# Mutating a nanobody against a ribonuclease P protein

Our target was the ribonuclease P protein component from an Actinomycetota bacterium.

Here is its sequence: MDVKILVFKGKQEIKFETLKKSSDFIKLNKEGKFIECGNFKLIILKSNQDIGRLRLGYIISKKIGKAVARNRIKRLIKEVFRNLEKENTVSYDILFIAKKSICNLSYPDLKNQITKSVQPILH

And here is the starting nanobody, numbered sequentially like the target: QVQLAESGGGLVQAGGSLRLSCAASGRISDFVTLGWFRQAPGKERDFVAGIIIRGDKTYYADSVKGRFTITRDNYKNTLYLQMDSLKPEDTAVYYCKGRRFPRGTSISEDVWGQGTLVTVSS

In silico complex, binder last:
Amino acid sequence: MDVKILVFKGKQEIKFETLKKSSDFIKLNKEGKFIECGNFKLIILKSNQDIGRLRLGYIISKKIGKAVARNRIKRLIKEVFRNLEKENTVSYDILFIAKKSICNLSYPDLKNQITKSVQPILH
Amino acid sequence: QVQLAESGGGLVQAGGSLRLSCAASGRISDFVTLGWFRQAPGKERDFVAGIIIRGDKTYYADSVKGRFTITRDNYKNTLYLQMDSLKPEDTAVYYCKGRRFPRGTSISEDVWGQGTLVTVSS
């Protein structure tokens, strides 16, 4: 199970790096904010740095569904996070932990739930 | 209230092995993360190994990578730490720790065990 970070480019430079290393998970577990969101859980670590970046990892287990369904969920999650407002001098590491029930959400519902859960933390 | 209880500590010679257990009084599948920490005398509590439950994603401190293995058994509601190739530097009190959401809340809590002593003699 791989956790991947994608580089998002909005109007400002945003770097994504792969959330693969143990040090990333250690720091998230130690310092991150854990959020229960119903159909998913989040661990979010905010830091103030000179270069803003968003590192997004996902845990989407095979028990959630077939590869096509899991890839659809990954695409939807990336799209929502790409469009979130964030400061360019603040970095975020975000681990998205999907529950099986996420498969029942439409894109608008998923977008709303992610935004509602994440936006209060991104400032 | 969920409780965590460690067992399996003891005295072992360098190069030896031990297996620690952490029994939960509730379901370990309700935790977001579970893990092991250790505290040597006079030092801060340090991370050893962890697991993100829903995806079975394990991760380790560099000092134990390749020597220690974290596993779990959902039926026994127990977290394990297999410690191989033990060194005197591994001497510490080992703590089991979990992060969960109490029922009816959106605020997570840490749950800690009482600790079990591991002594590695040269």

Nobody measured binding here; every structure and outcome came from computational prediction.

## 1. Arg99→Leu

We began in the binder's CDR3 with Arg99→Leu. The arginine lay against Phe34, on a target strand. Under this mutation, the interface was predicted to become far weaker. No reliable pose emerged, so we can only infer that arginine's reach or charge suited the aromatic ring. The starting design remained our baseline.

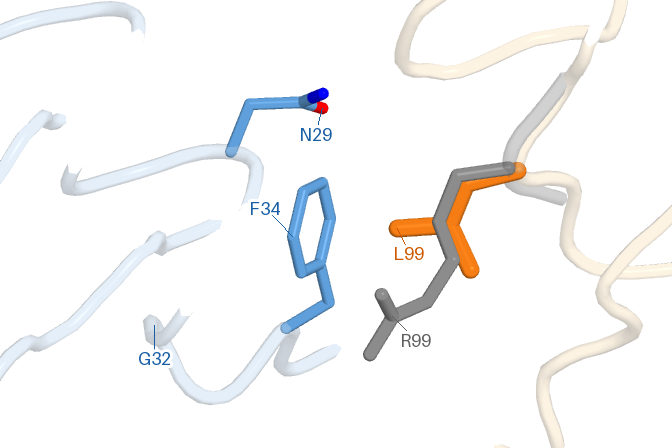
Arg99→Leu laid onto the earlier pose, with the old side chain gray, the new one orange, and target Asn29, Gly32 and Phe34 blue. The close-ups each come from a single predicted structure, whose polar contacts are dashed; a bond that most other predictions lack is treated as absent in the text.

## 2. Phe101→Leu

In the same loop, Phe101→Leu replaced a ring that touched target Phe34, Ile35, Glu36 and Lys41. It probably left the binder holding far less tightly, by prediction. The mutant could not be placed with confidence, perhaps because leucine offered that patch less surface.

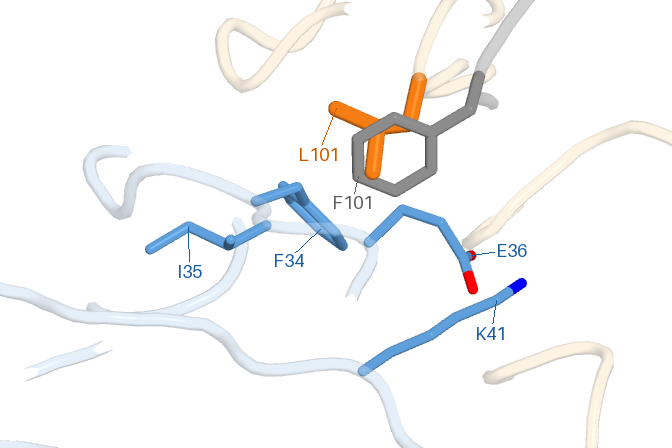
Phe101→Leu beside target Phe34, Ile35, Glu36 and Lys41.

## 3. Tyr59→Ile

Over in CDR2, Tyr59→Ile changed a residue resting on the target's helical Ser22, Phe25 and Ile26. This mutant was predicted to engage the target far less strongly than the baseline did. Its pose was uncertain, but a short, branched side chain may have been a poor substitute for a flat ring.

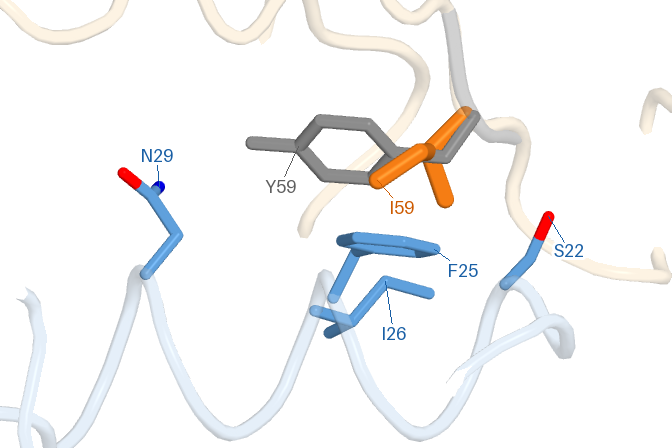
Tyr59→Ile laid onto the earlier pose, near target Ser22, Phe25, Ile26 and Asn29.

## 4. Phe101→Tyr

Phe101→Tyr added a hydroxyl to the binder's ring on target Phe34, Ile35, Glu36 and Lys41. With it, predicted binding was far worse. We had no trustworthy complex to inspect, though the hydroxyl may have been difficult to fit or bury.

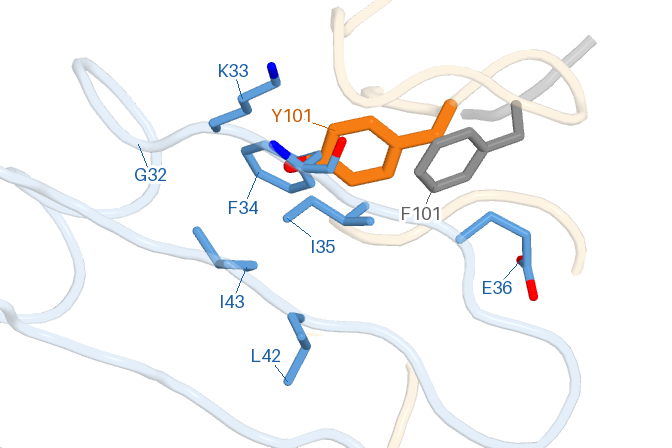
Phe101→Tyr laid onto the earlier pose, with target residues including Phe34, Ile35, Glu36 and Ile43.

## 5. Arg99→Lys and Ser106→Ala

Next came Arg99→Lys, at the contact with target Phe34, and Ser106→Ala, at a position without a steady partner. Introduced into the binder, the pair severely compromised its predicted affinity. Again the pose was unresolved. Lysine kept the charge, so arginine's flat guanidinium group may have mattered, but we could not separate the two mutations. The baseline was still the starting design.

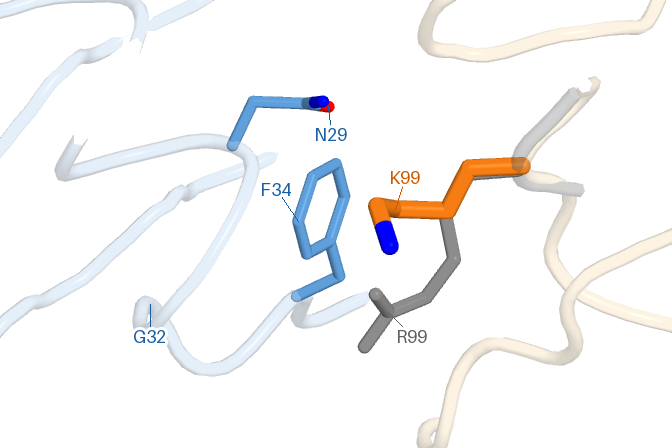
Arg99→Lys laid onto the earlier pose, near target Asn29, Gly32 and Phe34.

## 6. Arg54→Tyr and Asp110→Glu

This mutant combined Arg54→Tyr in CDR2 with Asp110→Glu in CDR3. The arginine touched target Ile97 and Lys99 and sat near the similarly charged Lys41; the aspartate had no lasting target contact. Under these mutations, the modelled interface became stronger, and both entered the baseline.

Tyr54 spread across target Ser61, Ile64, Ile97, Ala98 and Lys99 and hydrogen-bonded to the backbone of Lys100, while binder Glu110 found no steady partner. Broader packing and relief of repulsion were plausible reasons, although neither mutation was tried alone.

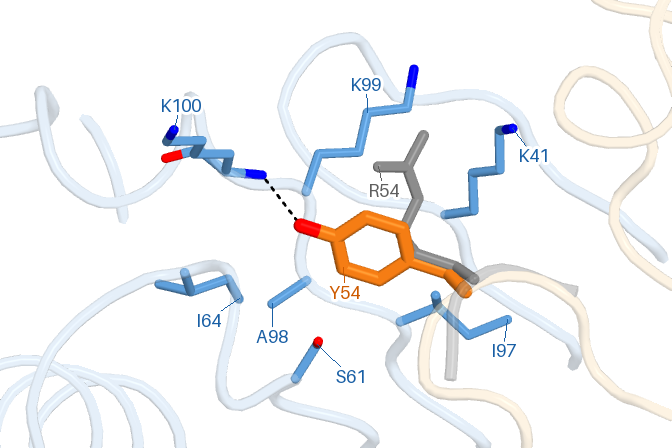
Arg54→Tyr among target Lys41, Ser61, Ile64 and Ile97 through Lys100.

## 7. Phe101→Lys

On that new baseline, Phe101→Lys put a flexible, charged chain where the ring had met target Phe34, Ile35, Glu36 and Lys41. The prediction was that this probably loosened binding greatly. No dependable pose resulted. Presumably, any attraction to target Glu36 could not repay the loss of the ring.

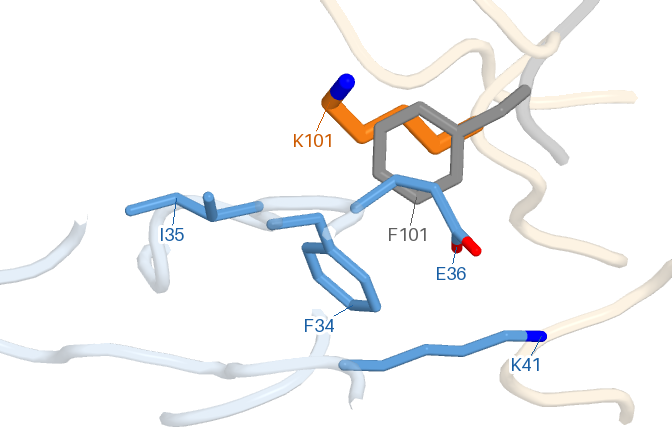
Phe101→Lys beside target Phe34, Ile35, Glu36 and Lys41.

## 8. Tyr59→Phe

Tyr59→Phe removed the hydroxyl from a binder ring that, in this baseline, touched target Ser22 and Phe25. The mutant was computed to engage the target more strongly than the baseline, and we carried it forward.

Phe59 kept those contacts and added target Ile26 and Asn29. Now recall the isoleucine mutant. Together, the two suggested that this helix favored an aromatic ring, which settled better without a polar tip.

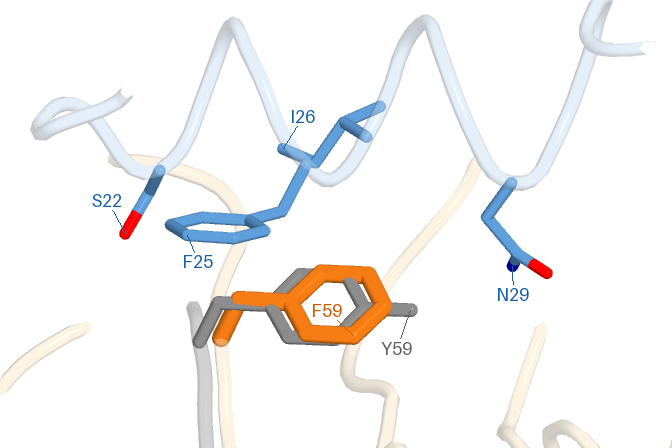
Tyr59→Phe against target Ser22, Phe25, Ile26 and Asn29.

## 9. Tyr54→Glu and Phe101→Leu

Here Tyr54→Glu came with Phe101→Leu. The tyrosine contacted target Ser61, Ile97, Ala98, Lys99 and the Lys100 backbone; the phenylalanine covered target Phe34, Ile35, Glu36 and Lys41. Under the pair, predicted binding was essentially unaffected, so the baseline stayed.

Glu54 lay against target Ile59 and Ile97 and hydrogen-bonded to Ser61, and this time Leu101 retained the ring's partners. Elsewhere, binder Thr33 and Phe47 reached target Phe25, and binder Arg99 hydrogen-bonded to the target's Asn29 backbone. Meanwhile, binder Ile52, Lys57 and Phe59 lost target Ile97, Phe25 and Ile26, respectively. An even result like this could have concealed opposing effects.

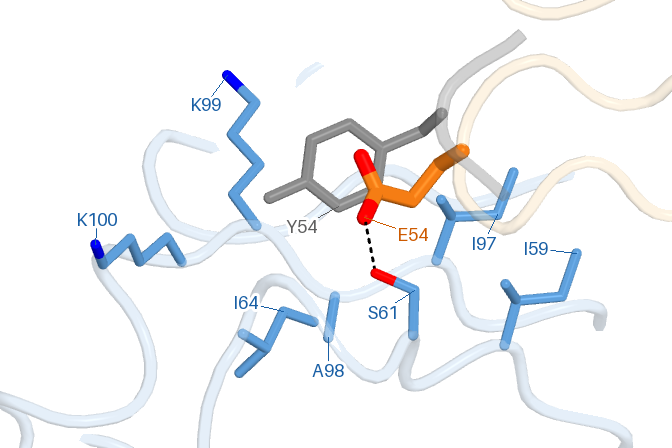
Tyr54→Glu among target Ile59, Ser61, Ile64 and Ile97 through Lys100.

## 10. Ile107→Val

Ile107→Val trimmed a CDR3 residue with no consistent target contact. Once in the binder, it roughly conserved the predicted affinity and was not kept. Valine made no steady contact either, which likely explained the indifference.

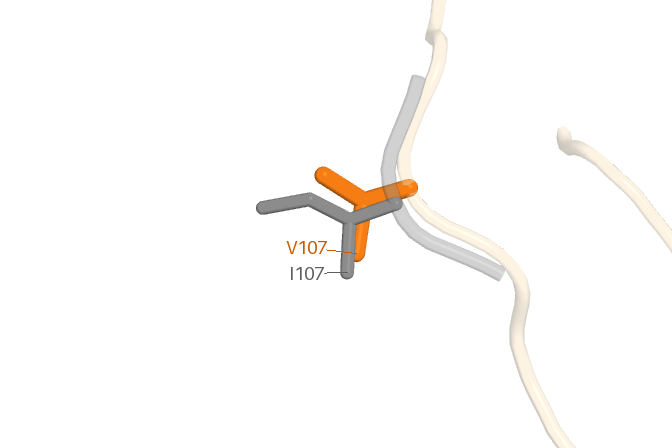
Ile107→Val, with no target residue near enough to draw.

## 11. Ile52→Leu

Ile52→Leu moved a branch point in a CDR2 side chain nestled against target Ile59, Leu95 and Ile97. With this change, the interface was predicted to weaken.

Leucine touched target Phe25, Ile59 and Leu95 but gave up Ile97, and binder Phe59 lost target Ile26 and Asn29. Both isomers are hydrophobic, so shape appeared to matter, even for neighboring contacts. We kept isoleucine.

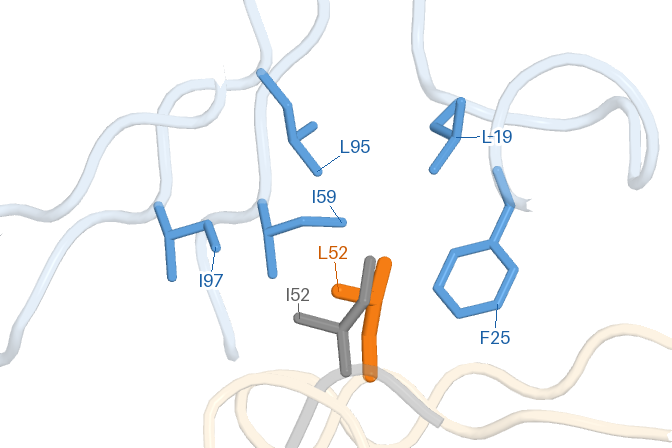
Ile52→Leu among target Leu19, Phe25, Ile59, Leu95 and Ile97.

## 12. Pro102→Val

Pro102→Val altered a CDR3 residue that had no regular partner on the target. It probably left the binder less tightly bound, according to the prediction, and was dropped.

Valine also lacked a partner, yet binder Ile52, Tyr54 and Phe59 lost target Ile97, Ser61 and Asn29, respectively. Local contacts did not explain this; proline may have held the loop in a useful shape.

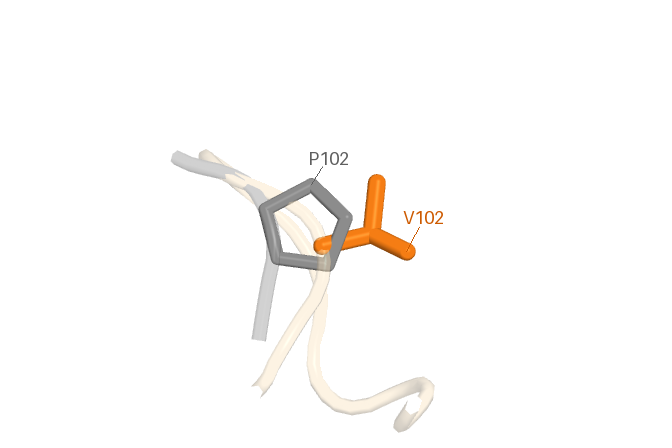
Pro102→Val, with no target residue within drawing range.

## 13. Thr105→Ser

Thr105→Ser took a methyl group from another CDR3 residue lacking stable target contacts. This mutant was expected to engage the target about as strongly as the baseline, which we retained. Serine likewise stayed clear, so the methyl seemed dispensable.

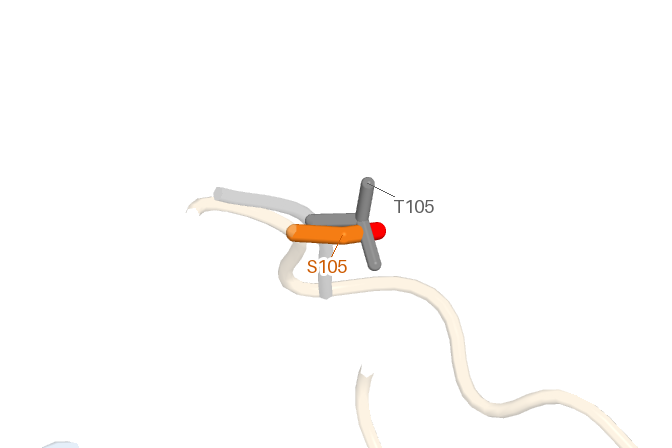
Thr105→Ser, with no target residue close enough to show.

## 14. Ser106→Asn

Next door, Ser106→Asn enlarged a binder side chain that made no persistent contact. Under this mutation, computed binding was about the same. Asparagine only grazed target Glu36, apparently too lightly to matter, and serine stayed.

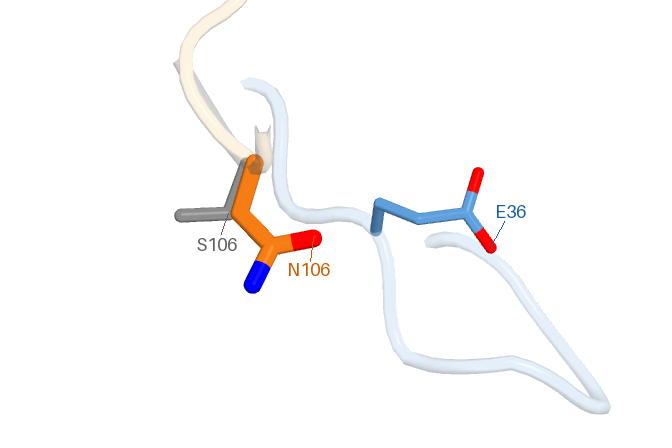
Ser106→Asn near target Glu36.

## 15. Tyr54→Pro and Phe59→Ser

Tyr54→Pro and Phe59→Ser replaced two binder rings. The first met target Ser61 and Ile97 through Lys100, and the second met target Ser22, Phe25, Ile26 and Asn29. Introduced together, the mutations sharply reduced predicted affinity, and neither was kept.

Proline retained only target Ile97 and serine only Ile26, while binder Ile52 lost target Ile97. The shrunken packing was a likely cause, though we could not divide the blame.

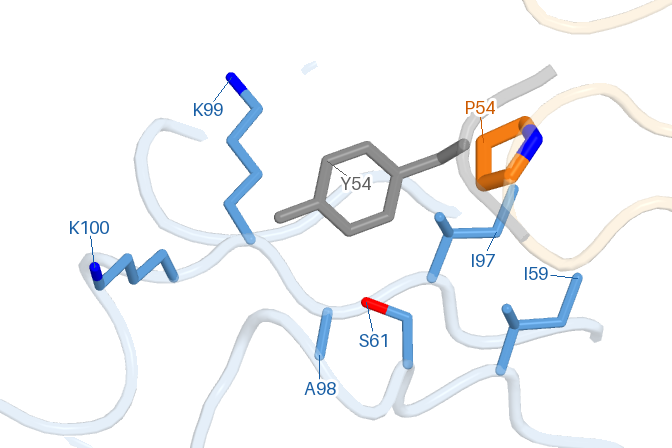
Tyr54→Pro among target Ile59, Ser61 and Ile97 through Lys100.

## 16. Tyr54→Glu

Then came Tyr54→Glu alone. The binder's tyrosine rested on target Ser61, Ile97, Ala98 and Lys99, with a hydrogen bond to the Lys100 backbone. Under this mutation, the predicted interface became stronger, giving us a new baseline.

Glu54 leaned on target Ile59 and Ile97 and hydrogen-bonded to Ser61. Its negative charge plausibly suited this lysine-rich neighborhood, although no salt bridge appeared. Looking back at mutant 9, we could infer that Phe101→Leu had cancelled this gain.

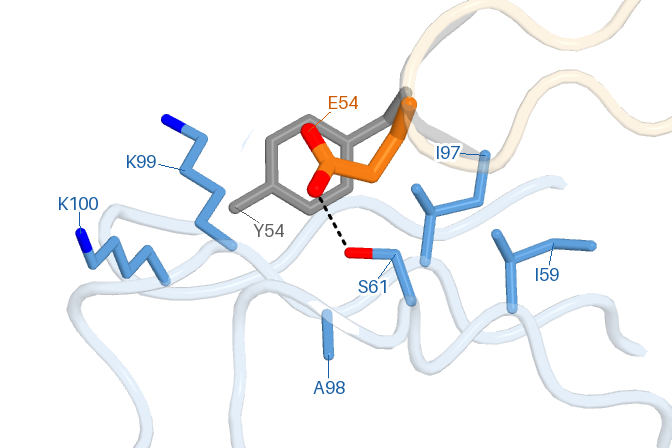
Tyr54→Glu beside target Ile59, Ser61 and Ile97 through Lys100.

## What the predictions favored

Mutant 16 was the best overall, with predicted binding far better than the start. It carried Arg54→Glu, Tyr59→Phe and Asp110→Glu.

Here is its sequence: QVQLAESGGGLVQAGGSLRLSCAASGRISDFVTLGWFRQAPGKERDFVAGIIIEGDKTFYADSVKGRFTITRDNYKNTLYLQMDSLKPEDTAVYYCKGRRFPRGTSISEEVWGQGTLVTVSS

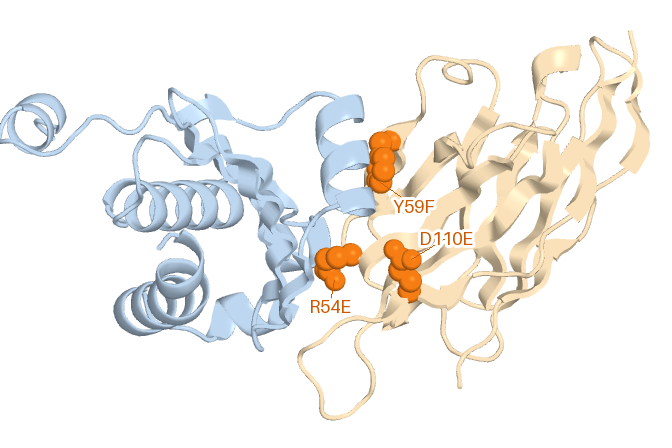
The final complex, with the target pale blue, the binder pale orange, and the changed side chains Glu54, Phe59 and Glu110 as orange spheres.

So what did this target want? In the binder's CDR2, the predictions favored phenylalanine at 59 against the target helix, isoleucine at 52 against the hydrophobic strands, and glutamate at 54, hydrogen-bonded to target Ser61. In CDR3, they favored Arg99 and Phe101 around target Phe34, with Pro102 perhaps bracing the loop. Binder Val32, Thr33, Phe47 and Lys57 completed the interface but were never varied, and the contribution of Glu110 remained unknown.

Conservative mutations at binder positions 105 to 107 made little difference. The predictions argued against losing the ring at 59, replacing or hydroxylating it at 101, rebranching 52, or giving up Arg99 or Pro102. Less directly, they also disfavored a positive charge at 54, beside the target's lysines.